# Changes to a helical minibinder against ribosomal protein uS19

The binder covered a surface of helices, loops and a strand residue, where several arginines lay beside polar side chains and tyrosine rings. This surface belonged to the small ribosomal subunit protein uS19 from a Candidatus Woesearchaeota archaeon. All structures and binding outcomes here came from computer models, and none was measured in an experiment.

Target sequence: MAKILRWYGKTDEEIKALPFKEFLNFVPSRARRTLQREMTQQQKRLMQKLSTDDRDLKTRSSNVIIVPSMLGKTIKIYNGKEYFPVEINSEMLGHYLGEFVITRKMVTHGSAGLGATKSSRAVSAK

Starting binder, 86 residues: HELTEEEIAALEEELADLIEFEEDLIADMAESFNNFLEAVNDFENAEEFSKEDFDDAIEDREIYQLSVESYYQVRALRILVERLLQ

Predicted complex (target, then binder):
């Protein structure tokens, strides 16, 4: 069943147009605290690549918070063995990238119940 | 086993990258552990049970575990490359 993703009623275009200060009002307080702190070097490197439209979006940090400029992009995150690709959608906004890289498996990733309810990982309990 | 000059140069380049990688992951572990502690503090200081705060703490713990796993994997590879260069 096809699902149209909206974040607080906004389309991806509307989200990208938000001033950063207004985006901060929609994220959880733990993410807001992190975004208001000085960025780590790894965050700065990733944000610079985003601003230059670089196609090689990689990070070694699982602590990067997903921001509007990342929507629609695929970012590769190191998972202890290799870089896992994670395709960014609006349901991920304000979450850490590491939330979407939970296992070392090489199968399709980012599907760990991402948008709905942060589903339990007891999937195999079924 | 004799390594060629090309193989030695490639391993030395990989070693330098792994050392930098390992340093990045040490910083990442410290950050993820701090995020976990902050999430626990938010949960413990809430006036009422908050499932959102609880879920946030659990997720931050998992992110910390991921950062630890990543660190040890890179460290093991760095040690292996060091041994190959001896």
């Amino acid at each position: 069943m096809a699902k149209i993703l909206r974040w607080y009623g906004k389309t991806d275009e509307e989200i990208k147009a938000l001033p950063f200060k207004e985006f901060l009002n929609f994220v959880p307080s733990r993410a807001r605290r992190t975004l208001q702190r000085e960025m780590t070097q790894q965050q700065k490197r990733l944000m610079q690549k985003l601003s230059t439209d670089d196609r090689d979006l990689k990070t070694r940090s699982s602590n990067v918070i997903i921001v509007p400029s990342m929507l629609g992009k695929t970012i590769k995150i190191y998972n202890g063995k290799e870089y896992f690709p994670v395709e960014i959608n609006s349901e991920m906004l304000g979450h850490y990238l590491g939330e979407f890289v939970i296992t070392r498996k090489m199968v399709t990733h980012g599907s760990a119940g991402l948008g709905a309810t942060k589903s339990s990982r007891a999937v195999s309990a079924k | 086993h004799e390594l060629t000059e090309e193989e030695i140069a490639a391993l030395e380049e990989e070693l330098a990258d792994l050392i930098e990688f390992e340093e990045d992951l040490i910083a990442d572990m410290a950050e993820s552990f701090n995020n976990f502690l902050e999430a626990v503090n938010d949960f413990e200081n809430a006036e009422e049970f908050s499932k959102e705060d609880f879920d946030d703490a659990i997720e931050d713990r998992e992110i910390y575990q991921l950062s630890v796993e990543s660190y040890y994997q890179v460290r093991a590879l760095r040690i292996l490359v060091e041994r190959l260069l001896q």

The binder presented two helices. In the first, Asp17 and Asp24 paired with target Arg60, Asp28 hydrogen-bonded to the target's Ser61–Asn63 loop, and Glu38 and Asp42 paired with target Arg33. In the second, Asp56 and Asp60 met target Arg30, while Ile63 rested on target Tyr96.

Each candidate was built from, and compared with, the best design so far, called the parent sequence. All changes refer to binder positions.

## F21K/D24I/E59R

F21K/D24I/E59R was predicted to be damaging. In the parent sequence, Phe21 lay against target Arg60 and Tyr78, Asp24 formed salt bridges with target Arg45 and Arg60, and Glu59 sat near the like-charged target Glu99. The candidate could not be placed reliably. Adding positive charge to a binder facing so many arginines may have outweighed any relief near Glu99.

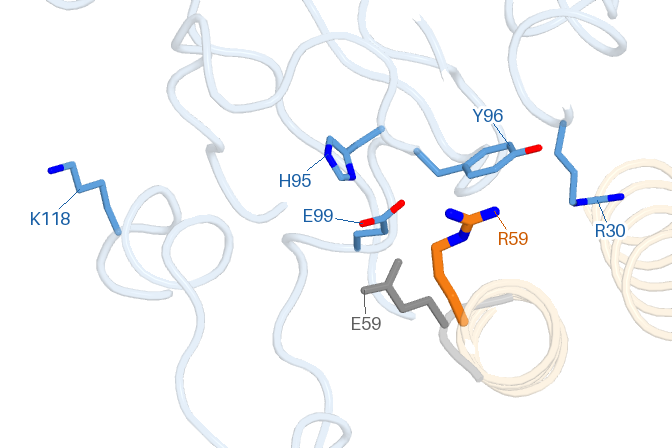
Binder change E59R near target Arg30, Tyr96 and Glu99, with the old side chain in gray, the new one in orange and target residues in blue. Each close-up shows one of several predicted models, with close polar atoms joined by dashes; some don't hold up in repeat predictions, and the text doesn't count them.

## N35Y/L66I

With N35Y/L66I, predicted binding was reduced. Binder Asn35 had hydrogen-bonded to target Arg37 and touched Tyr96, while binder Leu66 had contacted target Ser62, Asn79 and Val101. No dependable complex emerged, so crowding by the tyrosine and a poor fit of the branched isoleucine both remained possible explanations.

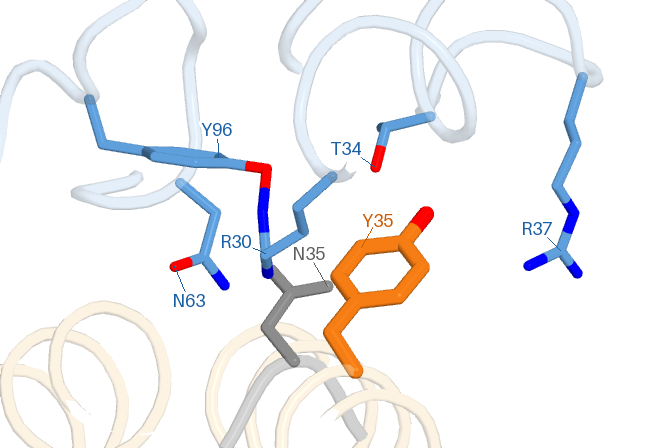
Binder change N35Y among target Thr34, Arg37, Asn63 and Tyr96.

## D28Q/D56E

Lengthening two side chains in D28Q/D56E reduced predicted binding. Binder Asp28 had hydrogen-bonded to target Ser61, Ser62 and Asn63, and binder Asp56 had paired with target Arg30. The new arrangement was uncertain, but an extra methylene could have carried either polar group past its partners.

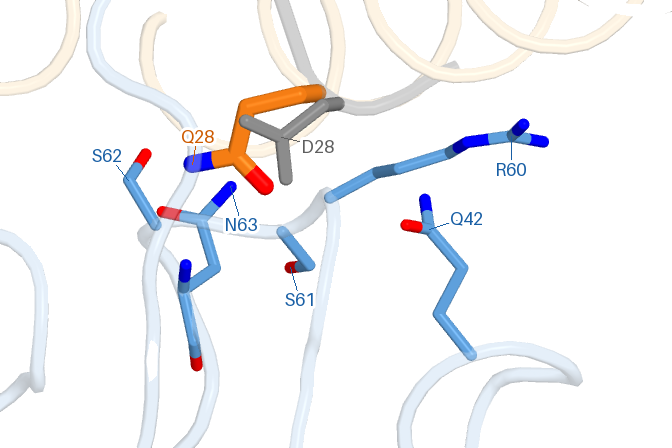
Binder change D28Q, overlaid on the parent pose beside target Ser61, Ser62 and Asn63.

## N34R/A57V/Q65M

N34R/A57V/Q65M was predicted to be advantageous and became the parent sequence. Binder Asn34 had only grazed target Arg37, whereas Arg34 lay against it despite their shared charge, as arginines can when their flat ends stack. Positions 57 and 65 had no consistent target contact before or after. Binder Asn35 also gained a hydrogen bond to target Asn63, and binder Leu66 reached target Ile102. The benefit could not be assigned to one change.

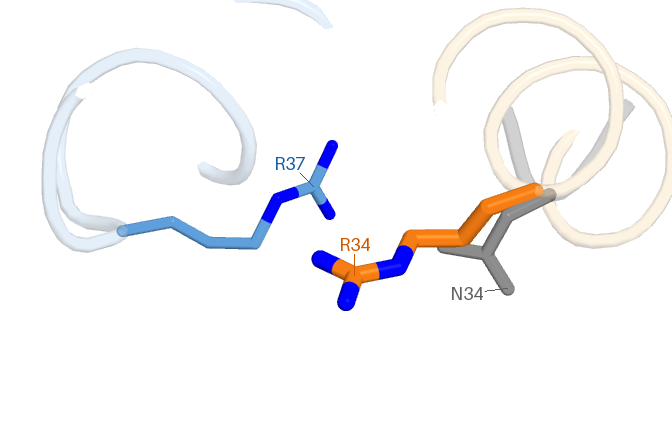
Binder change N34R next to target Arg37.

## F21Y/D24M/S70R

Predicted binding was greatly reduced by F21Y/D24M/S70R. The changes added a hydroxyl to the ring facing target Arg60 and Tyr78, removed the acid paired with target Arg45 and Arg60, and replaced a serine bonded to the backbone of target Gly80. With no trustworthy pose, the cause was unresolved, though losing an acid while adding an arginine may have been costly here.

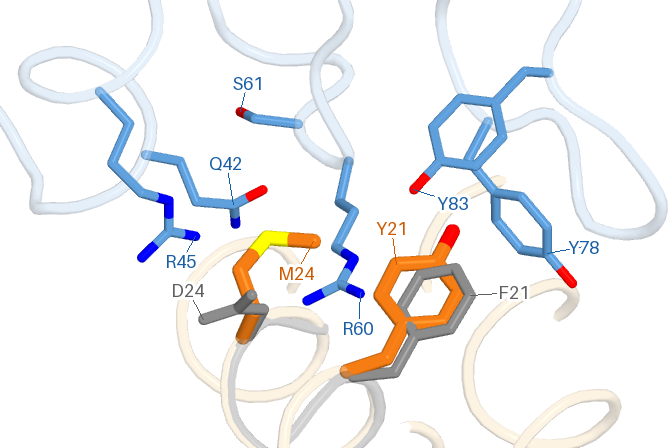
Binder changes D24M and F21Y, overlaid on the parent pose near target Gln42, Arg45, Arg60 and Tyr78.

## E14I/N35Y/E38D

E14I/N35Y/E38D was predicted to be severely damaging. Binder Glu14 had made no lasting contact, but Asn35 had bonded to target Arg37 and Asn63, and Glu38 had bridged target Arg33 and Arg37. The model found no convincing placement. Tyrosine may have been too bulky at 35, or aspartate too short at 38.

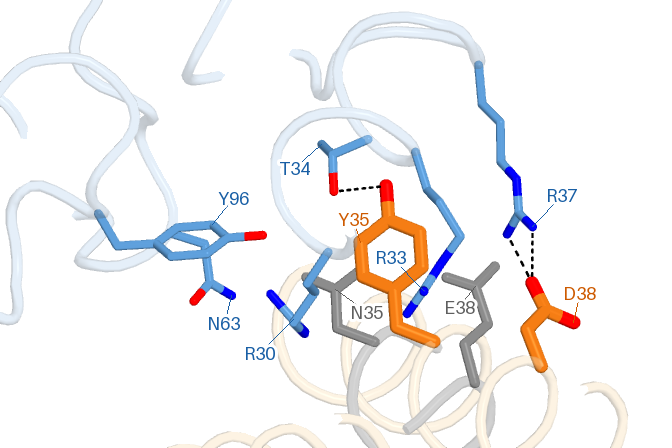
Binder changes N35Y and E38D facing target Arg33, Arg37, Asn63 and Tyr96.

## E20L/F21G/D42E

For E20L/F21G/D42E, predicted binding was sharply reduced, and the pose was unreliable. Binder Glu20 had merely brushed target Arg60, and binder Asp42 had paired with target Arg33. Glycine at 21 was a plausible cause, since it removed the ring covering target Arg60 and Tyr78 and tends to weaken helices.

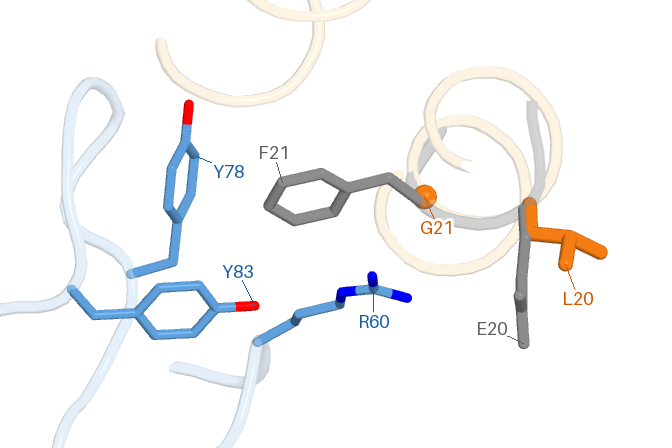
Binder changes F21G and E20L, overlaid on the parent pose by target Arg60, Tyr78 and Tyr83.

## E38L/E52Y

The pair E38L/E52Y was predicted to be strongly damaging, leaving no well-defined complex. Binder Glu52 had had no regular partner on the target. The likelier cause was therefore leucine at 38, which could not replace the glutamate's salt bridges to target Arg33 and Arg37.

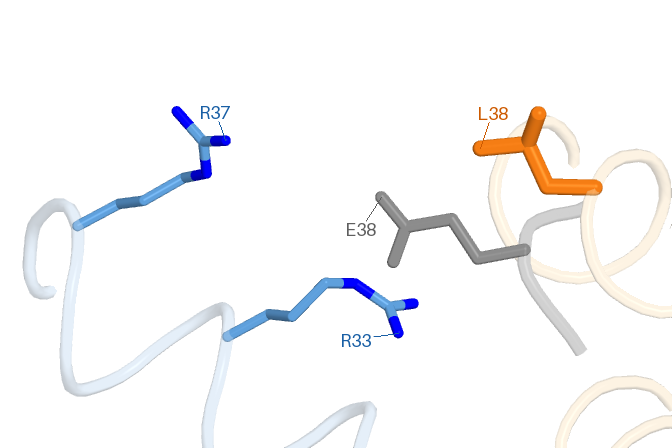
Binder change E38L opposite target Arg33 and Arg37.

## S32A/D42E/E59K

S32A/D42E/E59K was predicted to be tolerated, without displacing the parent sequence. Binder Ala32 skimmed target Asn63 as the serine had, Glu42 kept the salt bridge to target Arg33, and Lys59 turned a like-charge approach to target Glu99 into a salt bridge. Binder Glu20 also paired with target Arg45. These gains may have been offset as binder Asn35 lost its bond to target Asn63 and Leu66 left target Ile102.

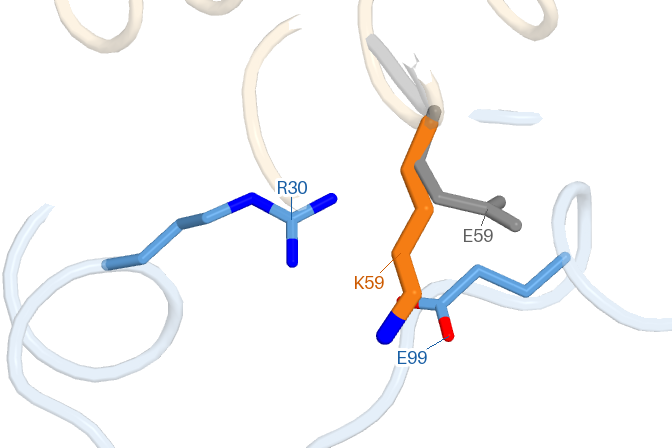
Binder change E59K near target Arg30 and Glu99, with the parent overlaid on the new pose.

## N35M/L66E

N35M/L66E brought a large reduction in predicted binding. Methionine lacked the amide with which binder Asn35 had bonded to target Arg37 and Asn63. Glutamate put a charge where binder Leu66 had touched target Asn79 and the nonpolar Val101 and Ile102. Either mismatch could explain why no reliable pose was found.

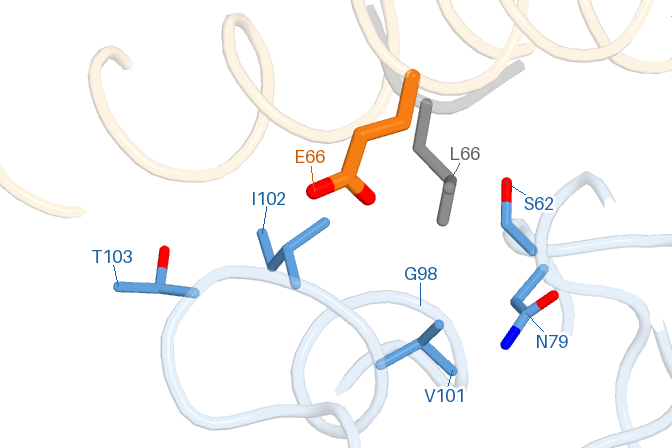
Binder change L66E, overlaid on the parent pose near target Asn79, Val101 and Ile102.

## R34K/M65Q/S70E

Predicted binding was heavily reduced with R34K/M65Q/S70E. Lysine lacked the flat end of the arginine that had rested on target Arg37, and position 65 reverted without a contact to lose. Glutamate could not donate the hydrogen bond that binder Ser70 may have offered the backbone of target Gly80. The placement was too uncertain to separate these effects.

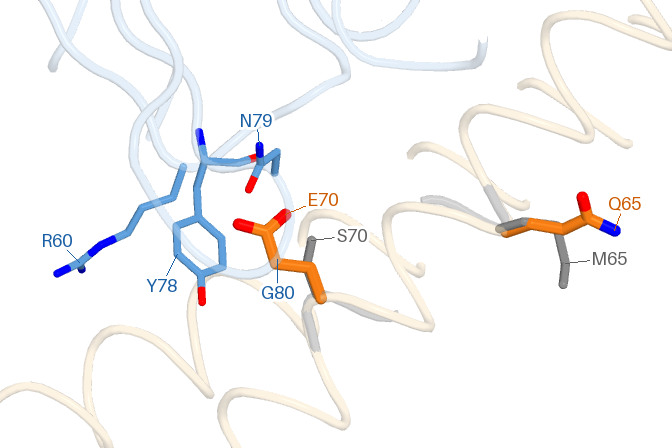
Binder changes S70E and M65Q, overlaid on the parent pose, with target Tyr78, Asn79 and Gly80.

## F21R/E59T

F21R/E59T improved predicted binding and was carried forward as the parent sequence. Binder Arg21 kept the phenylalanine's packing on target Arg60 and Tyr78 and added a hydrogen bond to Tyr78, although it shared Arg60's charge. Binder Thr59 touched target Glu99 without the glutamate's repulsion. Both could have helped.

Elsewhere, binder Leu25 reached target Tyr78 and Ser70 bonded to the backbone of target Asn79. Binder Ile63 left target Ser62, and Leu66 left target Asn79 and Ile102.

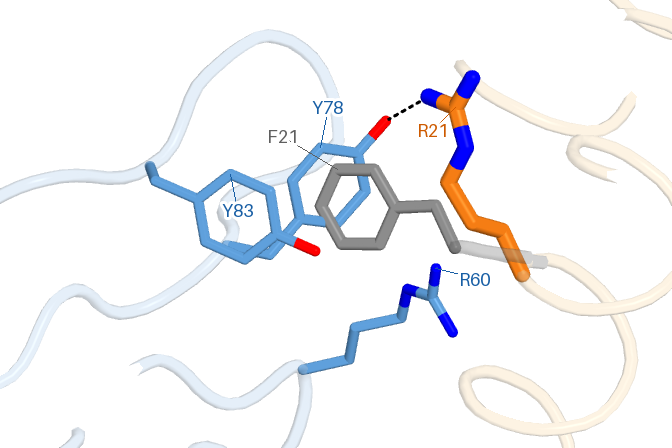
Binder change F21R against target Arg60, Tyr78 and Tyr83.

## R21Y/S67N/S70R

After R21Y/S67N/S70R, predicted binding was essentially unchanged, so the parent sequence stayed. Binder Tyr21 still covered target Arg60 and Tyr78 but lost the hydrogen bond. Asn67 bonded to target Asn63, which the serine had not engaged. Arg70 exchanged the serine's backbone bonds at target Asn79 and Gly80 for bonds to target Ser62 and the Tyr78 backbone. The binder shifted and its Asp24 parted from target Arg60, perhaps cancelling the gains.

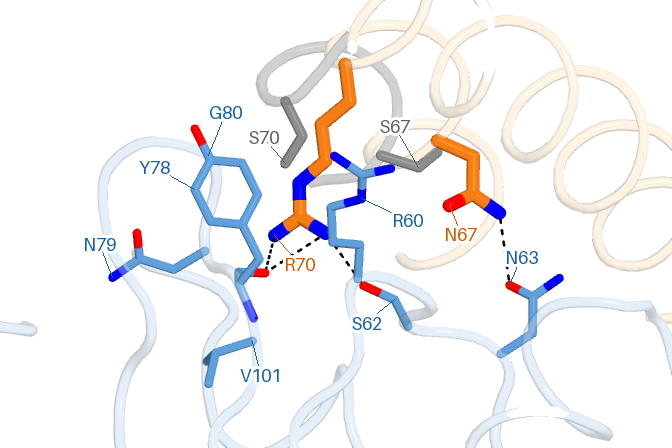
Binder changes S70R and S67N near target Ser62, Asn63, Tyr78 and Asn79.

## E20D/E38S/Q73E

The candidate E20D/E38S/Q73E had reduced predicted binding. Binder Asp20 turned a marginal contact with target Arg60 into a salt bridge, and position 73 moved from target Lys81 to Gly80. However, binder Ser38 scarcely reached target Arg33, giving up the glutamate's bridges to Arg33 and Arg37, and binder Asn35 lost its bond to Arg37. Those losses probably dominated.

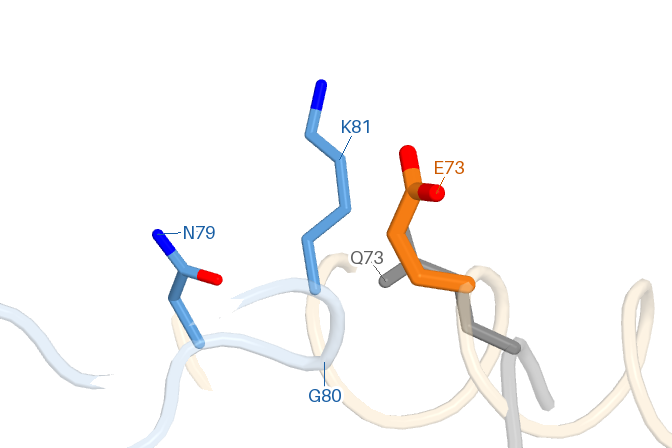
Binder change Q73E beside target Asn79, Gly80 and Lys81.

## A39G/F54W/D56E

A39G/F54W/D56E was predicted to be highly damaging. Binder positions 39 and 54 stayed clear of the target, though glycine and a larger ring could have disturbed the binder's own structure. The binder moved, and its Glu56 paired with target Lys49 where Asp56 had held target Arg30. Binder Asn35 also lost target Asn63 and Tyr96. The new salt bridge apparently did not compensate.

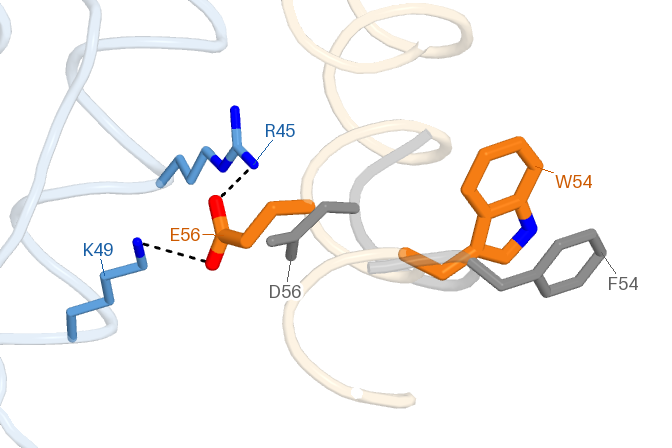
Binder changes D56E and F54W, with target Arg45 and Lys49 and the parent overlaid on the new pose.

## D24Q/D28Y/E38F

D24Q/D28Y/E38F reduced predicted binding drastically, and no credible pose remained. It removed the binder acids facing target Arg45 and Arg60, the Ser61–Asn63 loop, and Arg33 and Arg37. Aromatic rings at 28 and 38 were probably poor substitutes for carboxylates at such polar sites.

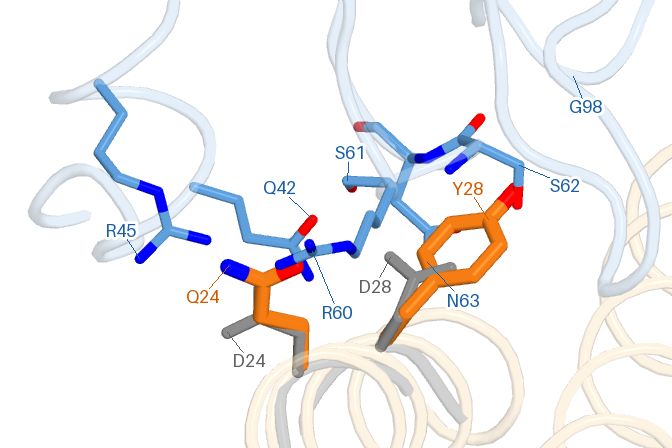
Binder changes D28Y and D24Q, overlaid on the parent pose near target Arg45, Arg60, Ser61 and Asn63.

## D28S/E31Y/K51I

The combination D28S/E31Y/K51I was predicted to be damaging. Binder Ser28 kept bonds to target Asn63 but lost the aspartate's hold on Ser61 and Ser62. Binder Tyr31 traded a salt bridge with target Arg37 for broad packing on target Thr34, Arg37, Thr40, Gln43 and Asn63, while position 51 stayed off the interface. As the binder shifted, its Arg21 left target Tyr78 and Asp24 loosened from target Gln42 and Arg60. The added packing seemed insufficient to offset this.

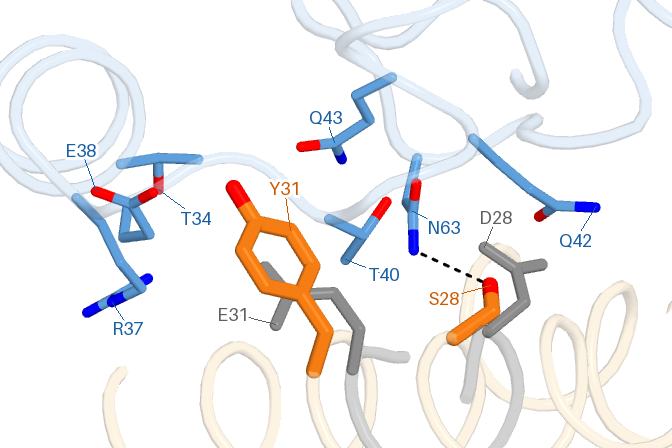
Binder changes E31Y and D28S among target Thr34, Arg37, Thr40, Gln43 and Asn63.

## R21Y/D24M/S67N

With R21Y/D24M/S67N, predicted binding was improved, giving a new parent sequence. Binder Tyr21 packed on target Arg60 and Tyr78 without the arginine's like charge. Met24 gave up the aspartate's salt bridges and lay against target Gln42, Arg60 and Ser61, while Asn67 added a hydrogen bond to target Asn63. In the shifted pose, binder Thr59 gained packing on target Tyr96 and Asp60 on target Arg30, though Leu25 left target Tyr78 and Asp28 lost some contact with target Ser61 and Ser62.

Tyr21 and Met24 had also appeared in a damaging candidate, alongside Arg70, Glu59 and Ser67, so their value appeared to depend on the surrounding sequence.

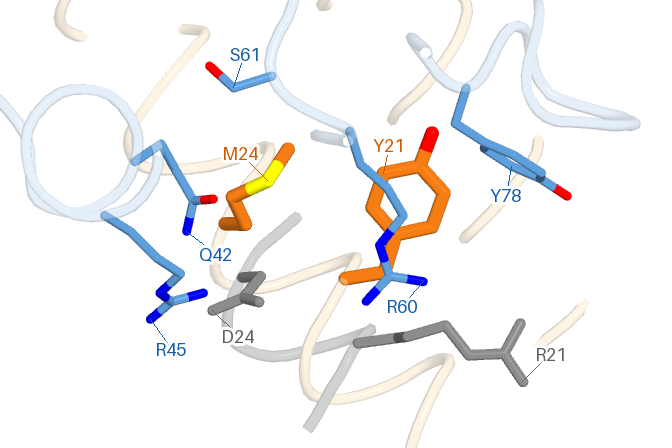
Binder changes D24M and R21Y near target Gln42, Arg60, Ser61 and Tyr78.

## The resulting design

The best design overall carried F21Y/D24M/N34R/A57V/E59T/Q65M/S67N relative to the start. Its predicted binding was greatly improved, and its interface was modelled with confidence.

Final sequence: HELTEEEIAALEEELADLIEYEEMLIADMAESFRNFLEAVNDFENAEEFSKEDFDDVITDREIYMLNVESYYQVRALRILVERLLQ

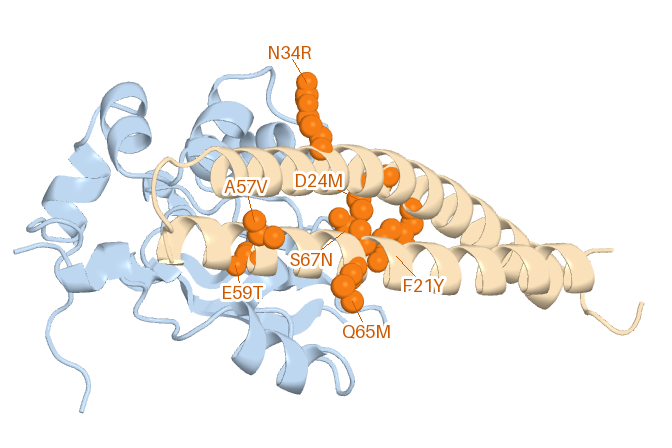
The whole final complex, with the target in pale blue, the binder in pale orange and side chains that differ from the start as orange spheres.

## What the predictions favored on this target

The predictions favored binder acids opposite the target's arginines: Asp17 at Arg60, Glu38 at Arg33 and Arg37, Asp42 or glutamate at Arg33, and Asp56 and Asp60 at Arg30. Compact polar side chains suited the binder's middle, with Asp28 and Asn67 bonding to the target's Ser61–Asn63 loop, and Asn35 to target Thr34, Arg37 and Tyr96.

Packing completed the interface. Binder position 21 favored a large, flat-ended side chain (phenylalanine, tyrosine or arginine) over target Arg60 and Tyr78, and methionine could serve beside it at 24. Binder Arg34 rested on target Arg37, while Thr59 and Ile63 covered target Tyr96 and Glu99.

The predictions argued against replacing binder Asp28, Asn35, Glu38, Asp56 or Leu66, even with similar residues, and against introducing glycine into the first helix. Every candidate that did so had reduced predicted binding, although each carried other changes too, so these were patterns across candidates rather than isolated effects.